# Editing a nanobody against a sigma-70 region 4 protein

The target was an RNA polymerase sigma factor 70 region 4 type 2 domain-containing protein from Planctomycetota.

Target sequence: MTAEAVGNPSDENADELTRIRLARAGDAAAWAELFEPHRARLRRIIDLRLDRRVRGRIDPSDVVQEVAIEAVRLLPKYLETPEMPLFLWLRWLTGKTMQALHRRHLGVQAREVGREVRLDNWPMPEASSVAIAAQLVDKAYTPSRAAARSEQKLRLQQAIDSLDPIDREVLVLRHFEELTAEESARVLGIDRSAASKRYMRALKRLKAHIEAMPGGAGSFRL

Starting nanobody, numbered sequentially along the chain: QVQLQESGGGLVQAGGSLRLSCAASGSIFIIVSMGWYRQAPGKEREQVAGIMLLGTTHYADSVKGRFTISRDNDTVYLQMNSLKPEDTAVYYCAAKVVLPDSGGPIEEYWGQGTQVTVSS

Modelled complex:
């Protein structure tokens, strides 16, 4: 059987609507089934965007749990006029939750840092170049080479820091948060084709920054 | 999508040398590591050598001092000197890359392999 037969959208939508109805009526199991497919994606957002000073006080898993609790409370209002897919609504709520945590635990310091990316009316804490670089290094290299890994991480962090904020955000959305082209376009407030072109441009610019720095692939010819 | 193409394999007498090449091609991609692996008949695939983004290299103990990995942009090389019959295997190039539309932050690609045969 093909993947299309397994993933029939009409059957999945009907099951989702049933779960939504039950969750609205207070069925905890139905809510868990609606939320669980998105947990990993929301965790990735938190891993990239929760300020390190807050992360030392609050575990990212607790942030996901807080989002899930707040989503249950707000679910009836969302369902009255669902203006966006469930995942994007949960992502928006995750951003609001992180910003509230940053204000509560960092206060004036958080505001003075001013590290928000504003795309339309979807303010989101800026993704950490340290976190982005760490994810690349963790996937690319074995743990047994700590000093070499640290050097690679610093190079990648510097290249990421050299990107314009919008290029970095597009890269984070598509590549690290793994939003679809359609989801990314919605968040960015542009059409799907433009979002895809910006993603390709961001990758080309990242490659250029990596190659331009001392010891880069293009300059390391010995 | 990234394609890796190996070349340079063949038959050589013990004590001889070969130089393997692996060229990566495709649309936009960023190579963060490349390496050479080998698989002899009836054995599991093992890493022979690798090279990281900044040029840091590493080698299996069985080839240290005889093999040298190097990289020029999107091409990686393996210089194999003082070859032994035990080096006979299919040699594979692998790369870990950042590219669009992958299943995660890093995707791994493999070449089709090139046969190296060292006769005694």
């Amino acid at each position: 059987m093909t993947a299309e037969a397994v993933g029939n959208p009409s059957d999945e939508n009907a099951d989702e609507l049933t779960r939504i109805r039950l969750a609205r009526a207070g069925d905890a199991a139905a809510w868990a089934e609606l939320f669980e497919p998105h947990r990993a994606r929301l965790r990735r957002i938190i891993d990239l965007r929760l300020d390190r000073r807050v992360r030392g006080r609050i575990d990212p898993s607790d942030v996901v749990q807080e989002v899930a609790i707040e989503a249950v409370r707000l679910l009836p209002k969302y369902l009255e006029t669902p203006e966006m897919p469930l995942f994007l609504w949960l992502r928006w709520l995750t951003g609001k939750t992180m910003q509230a945590l940053h204000r509560r635990h960092l206060g004036v310091q958080a505001r003075e840092v001013g590290r928000e990316v504003r795309l339309d009316n979807w303010p989101m804490p800026e993704a950490s170049s340290v976190a982005i670089a760490a994810q690349l290094v963790d996937k690319a290299y074995t743990p047994s080479r700590a000093a070499a890994r640290s050097e690679q991480k610093l190079r990648l962090q510097q290249a990421i820091d050299s990107l314009d904020p919008i290029d970095r955000e597009v890269l984070v959305l598509r590549h690290f948060e793994e939003l679809t082209a359609e989801e990314s376009a919605r968040v960015l407030g542009i059409d799907r084709s433009a979002a895809s072109k910006r993603y390709m441009r961001a990758l080309k610019r990242l490659k250029a920054h990596i190659e331009a720095m001392p010891g880069g692939a293009g300059s390391f010819r010995l | 999508q990234v394609q890796l193409q190996e070349s340079g394999g063949g038959l050589v007498q013990a004590g001889g040398s070969l130089r393997l090449s692996c060229a990566a091609s495709g649309s936009i991609f960023i190579i963060v590591s490349m390496g050479w692996y080998r698989q002899a008949p009836g054995k599991e695939r093992e890493q022979v050598a690798g090279i990281m983004l900044l040029g840091t290299t590493h080698y299996a103990d069985s080839v240290k001092g005889r093999f040298t990995i190097s990289r020029d942009n999107d091409t990686v090389y393996l210089q194999m000197n003082s070859l032994k019959p035990e080096d006979t295997a299919v040699y594979y190039c692998a790369a870990k890359v950042v590219l669009p539309d992958s299943g995660g932050p890093i995707e791994e690609y493999w070449g089709q392999g090139t046969q190296v045969t060292v006769s005694s």

Nothing was measured in a laboratory; all structures and effects on binding were computed predictions.

## CDR1, CDR2 and the target's helices

The first step paired Leu53Ile with Thr57Asp in CDR2. Leu53 lay against the target's Leu156 and Ile210 and made backbone hydrogen bonds to its Tyr141 and Gln152, while Thr57 grazed target Arg145. The edits were predicted to render the binder far less sticky, so the starting sequence remained the working design. The variant could not be placed reliably. Isoleucine branches closer to the backbone than leucine and may have fitted poorly, but either edit could have been responsible.

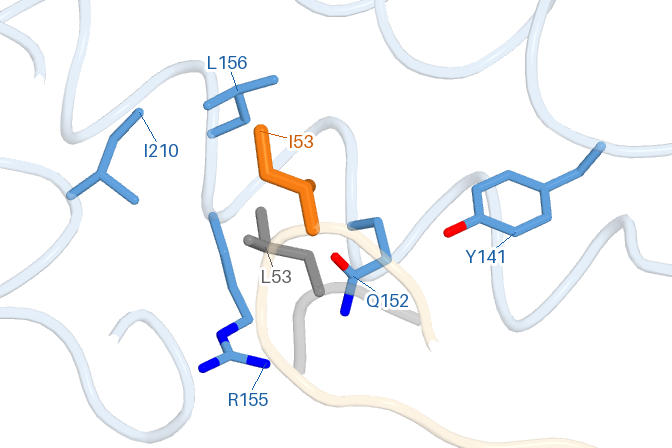
Leu53Ile, with the old side chain gray, the new one orange, and target Tyr141, Gln152, Arg155, Leu156 and Ile210 blue. In every panel, a dashed line is a polar contact in that particular model; the description keeps to bonds found in a majority of the models.

Ile28Val shortened a CDR1 side chain that rested on the target's Met200, Leu203 and Lys204. The predicted outcome was a large loss of binding, and Ile28 stayed. No dependable binding arrangement emerged. Valine is just one carbon smaller, which suggested that isoleucine's reach toward this helix mattered.

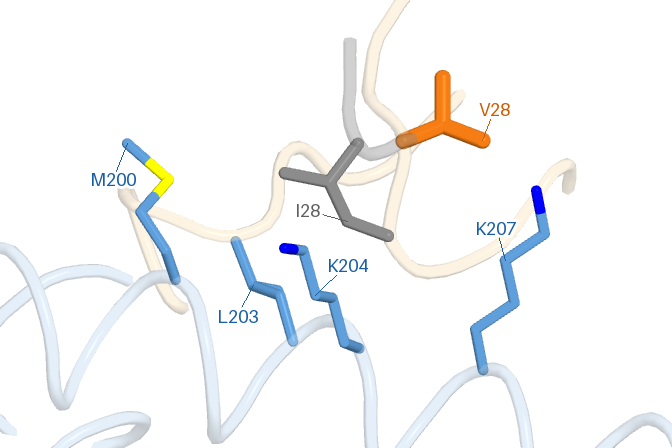
Ile28Val, laid onto the earlier pose beside target Met200, Leu203, Lys204 and Lys207.

Next came Leu54Phe in CDR2 and Gly103Ala in CDR3. Leu54 touched the target's Glu151, Gln152 and Arg155, with a backbone hydrogen bond to Gln152; Gly103 only brushed target Glu178. Against the working design, the pair was predicted to bind better, and both edits were carried forward. Phe54 kept the hydrogen bond and traded Glu151 for the target's Leu156, Ile210 and Met213, while Ala103 remained peripheral. A larger ring reaching a hydrophobic patch was the likelier explanation, although neither edit was tested alone.

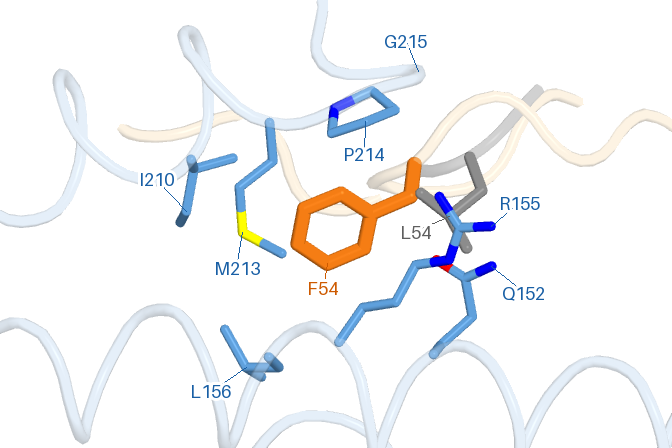
Leu54Phe among target Gln152, Arg155, Leu156, Ile210 and Met213.

Ile30Phe and Leu99Phe put rings into CDR1 and CDR3. Ile30 sat against target Leu206 and Lys207, and Leu99 made a backbone hydrogen bond to target His175. With both introduced, binding was expected to weaken greatly, and they were dropped. The model found no convincing complex. One or both rings may have been too bulky for the available space.

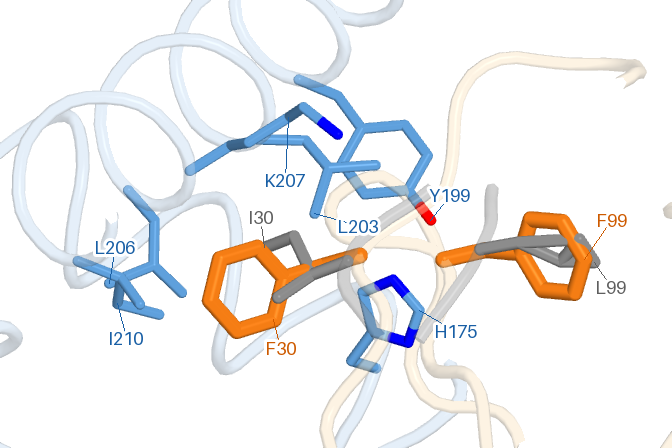
Ile30Phe and Leu99Phe, laid onto the earlier pose near target His175, Tyr199, Leu206 and Lys207.

Leu53Trp and Leu99Glu revisited the CDR2 leucine beside target Leu156 and Ile210 and the CDR3 leucine bonded to target His175. They made the binder much less sticky in the prediction, and both leucines stayed. Without a trustworthy structure, crowding by tryptophan and the cost of partly burying a charge were both possible causes.

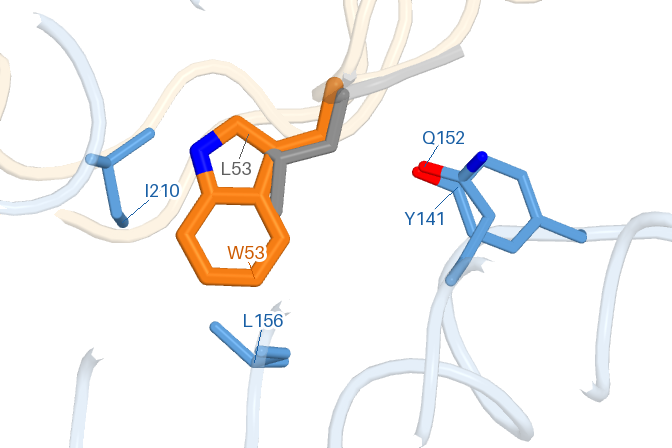
Leu53Trp, laid onto the earlier pose with target Tyr141, Gln152, Leu156 and Ile210.

Phe54Arg replaced the ring that contacted the target's Gln152, Arg155, Leu156, Ile210 and Met213. The computed outcome was a loss of binding, so Phe54 remained. Arg54 hydrogen-bonded to the backbone of target Pro214, but left the hydrophobic patch and brought its positive charge near target Arg155. Lost packing and repulsion probably outweighed the new bond.

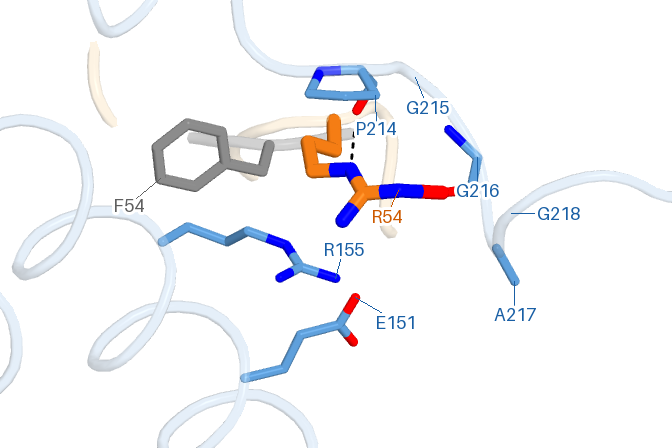
Phe54Arg near target Glu151, Arg155, Pro214 and Gly215.

## Around the target's Tyr141 loop and Tyr199 helix

Ser33Asp placed a charge on a small CDR1 residue that lay against target Tyr141. Compared with the working design, predicted binding was far worse, and the edit was discarded. The binder's position became uncertain. Aspartate may have had to shed water beside the aromatic ring without finding a partner to repay that cost.

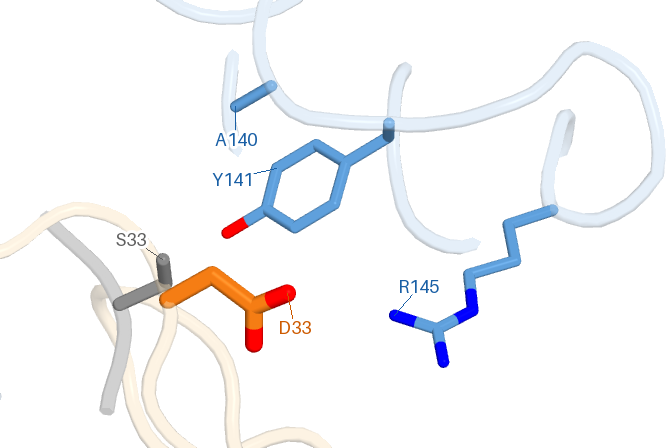
Ser33Asp with target Ala140, Tyr141 and Arg145.

Pro100Val changed a CDR3 residue nestled against the target's Tyr199, Met200 and Leu203. Once valine was introduced, modelled binding weakened, so proline was retained. Val100 no longer touched Tyr199, and CDR1 contacts also changed, with Ile28 leaving target Met200 and Lys204. Proline restricts the backbone, and it may have held the loop in a shape suited to this helix.

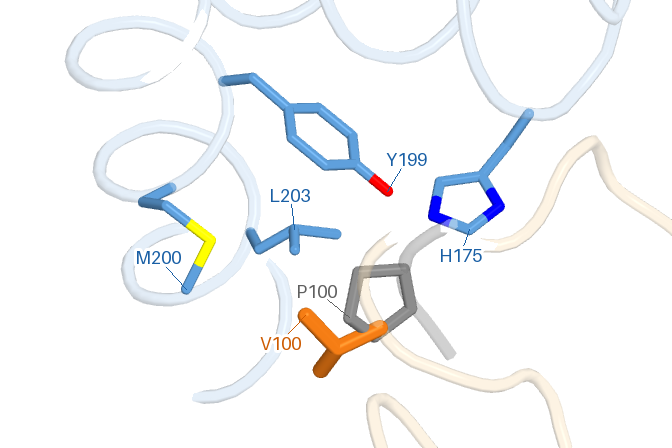
Pro100Val with target His175, Tyr199, Met200 and Leu203.

Phe29Val in CDR1 came with Gly55Asp in CDR2. Phe29 made a backbone hydrogen bond to target Lys207, and Gly55 skimmed target Gly215. The pair was predicted to leave the binder less sticky and was set aside. Val29 kept the bond and added packing against target Leu203 and Lys207, while Asp55 hydrogen-bonded to target Ser219. However, Ile28 again lost target Met200 and Lys204, and Met52 lost target Arg145. The local gains may have come at the expense of the wider fit.

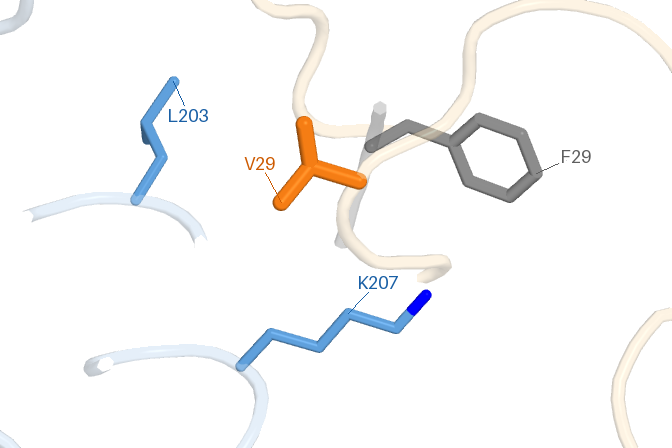
Phe29Val beside target Leu203 and Lys207.

Asp101Arg reversed a CDR3 charge. Asp101 formed a salt bridge with target Arg174 and a backbone hydrogen bond to target Tyr199. The predicted result was a large loss of binding, and Asp101 stayed. Arg101 preserved the backbone bond but sat close to the like-charged Arg174, and the binder shifted. Turning attraction into repulsion was the likely cause.

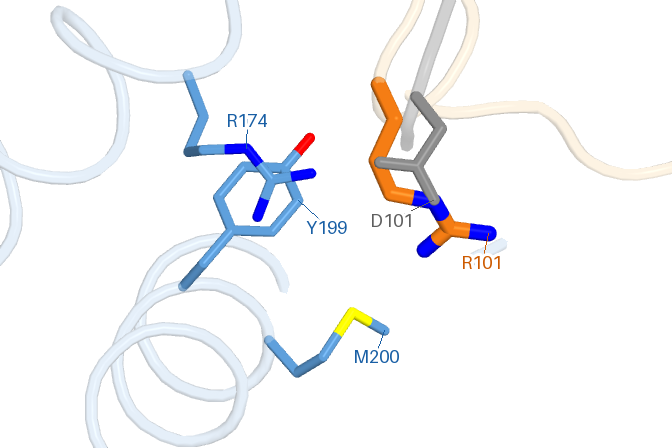
Asp101Arg with target Arg174, Tyr199 and Met200.

Ile28Phe and Val32Tyr enlarged two CDR1 residues. Ile28 leaned on target Met200 and Lys204; Val32 touched target Ala140 and made a backbone hydrogen bond to target Tyr141. Relative to the working design, computed binding was far worse, and neither edit was kept. The binder adopted a different pose, in which neither ring held a lasting contact with the target. The original arrangement probably lacked room for at least one of them.

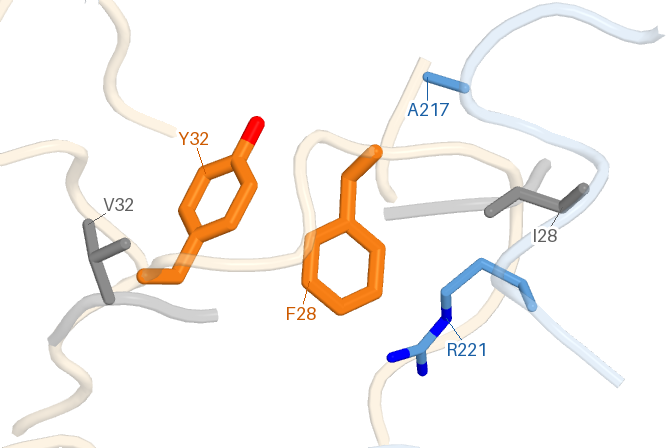
Ile28Phe and Val32Tyr, with the old binder laid onto the new pose near target Ala217 and Arg221.

## The ends of CDR3 and the neighbouring loops

Phe54His was combined with Lys96Trp. Phe54 covered the target's Leu156, Ile210 and Met213, and Lys96, at the start of CDR3, touched target Ala140. With these edits in place, binding was expected to weaken, so the working design stood. His54 contacted target Glu151, Gln152 and Arg155 but missed the hydrophobic patch. Trp96 reached target Tyr141, while the binder's Val32, Ser33 and Met52 lost interactions with that tyrosine. Either disturbance could have explained the decline.

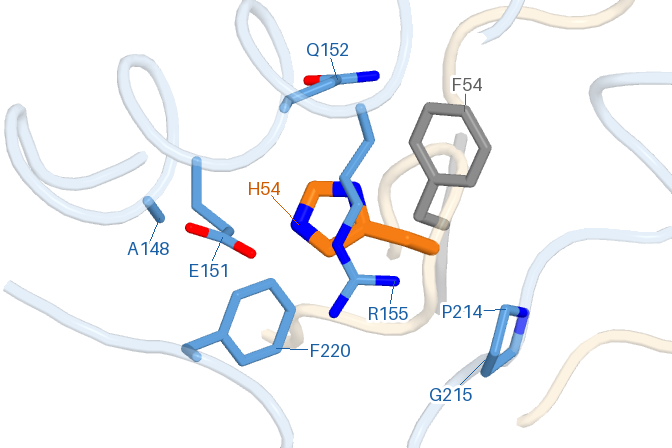
Phe54His among target Ala148, Glu151, Gln152 and Arg155.

Lys96Asp, made alone, reversed the charge of the residue beside target Ala140. It rendered the binder stickier in the prediction and joined the working design. Asp96 still touched Ala140. Elsewhere, the binder's framework Arg71 gained backbone hydrogen bonding to target Ser219, and Val98 reached target Leu136. A short acidic side chain may have suited a target stretch bearing Lys139 and Arg145, but no salt bridge appeared, and the local contacts did not explain the gain.

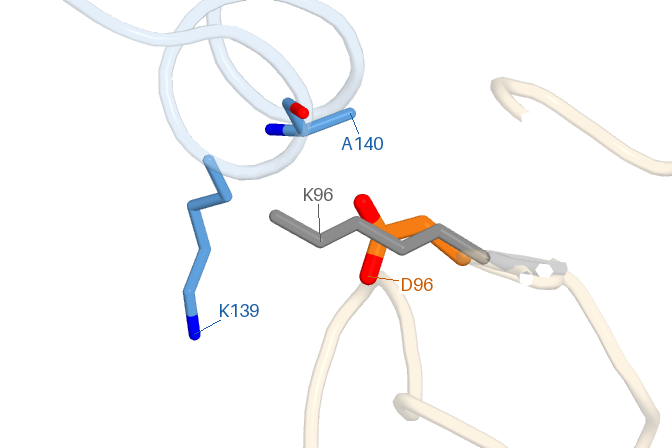
Lys96Asp beside target Lys139 and Ala140.

Leu99Val and Glu108Phe both altered CDR3. Leu99 by now only grazed target His175 and Tyr199, and Glu108 had no consistent partner on the target. The modelled outcome was a gain in binding, and both edits were adopted. Val99 remained marginal, whereas Phe108 settled against target Tyr141. The binder's Ser33 switched from that tyrosine to a hydrogen bond with target Thr142, framework Gln47 met target Pro143, and Val32 lost its hold on the loop. Aromatic packing plausibly drove the gain, though the valine's share could not be separated.

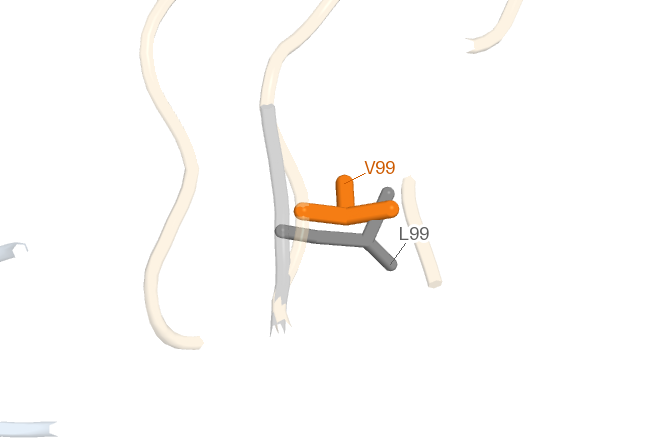
Leu99Val, with no target residue near enough to be drawn.

Phe29Ser and Phe108Val removed two rings. Phe29 made its backbone hydrogen bond to target Lys207, and Phe108 rested on target Tyr141. Set against the working design, the variant was predicted to bind worse, and both phenylalanines stayed. Ser29 scarcely reached Lys207, and neighbouring Ile28 lost target Leu203. Val108 still touched Tyr141, now joined by the binder's Trp110. A looser CDR1, thinner cover over the tyrosine, or both may have been responsible.

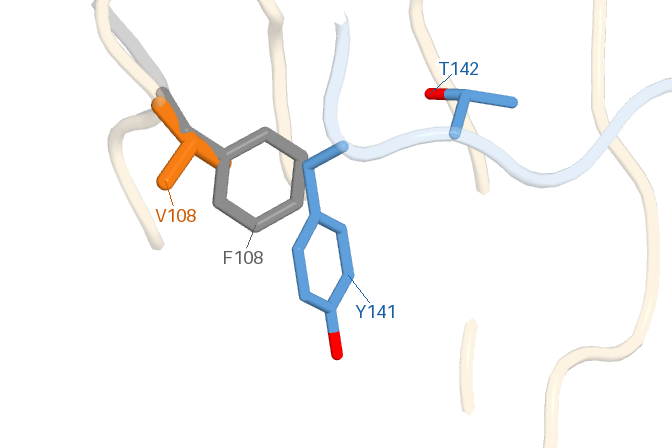
Phe108Val beside target Tyr141 and Thr142.

## The whole interface

The best design carried Leu54Phe, Lys96Asp, Leu99Val, Gly103Ala and Glu108Phe. It was predicted to bind far better than the starting nanobody, with a confidently modelled interface.

Its sequence: QVQLQESGGGLVQAGGSLRLSCAASGSIFIIVSMGWYRQAPGKEREQVAGIMLFGTTHYADSVKGRFTISRDNDTVYLQMNSLKPEDTAVYYCAADVVVPDSAGPIEFYWGQGTQVTVSS

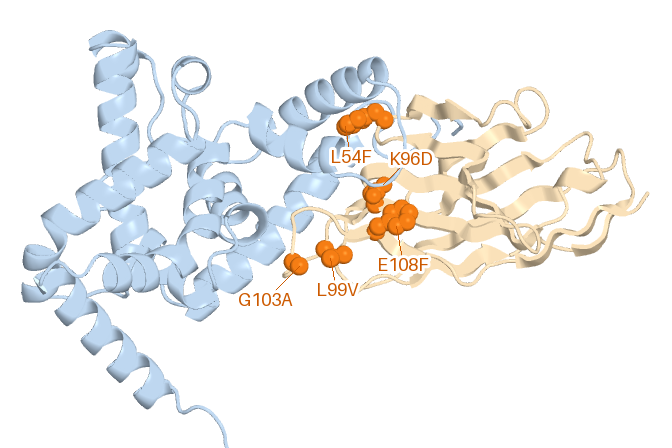
The final complex, with the target pale blue, the binder pale orange and side chains that differ from the start as orange spheres.

Along the target's helices, the predictions favored closely fitted hydrophobic side chains. The binder's Phe54 and Leu53 shared the patch around target Ile210, while its Ile28, Ile30 and Pro100 lined the target helix from Tyr199 to Lys207. The acidic Asp101 paired with target Arg174, and framework Asp74, never edited, paired with target Lys207.

At the target's Tyr141 loop, the predictions favored a small neutral residue at binder position 33, aspartate at 96 and, less certainly, an aromatic ring at 108. In the final model, Asp96 hydrogen-bonded to that loop's backbone and to target Thr142.

The predictions argued against arginine at binder positions 54 and 101, where it faced target arginines, against aspartate at 33, and against valine at 28 or 100. Replacing Phe29 or Leu53 and adding rings at 28, 30 or 32 were also disfavored, although those warnings rested on paired edits.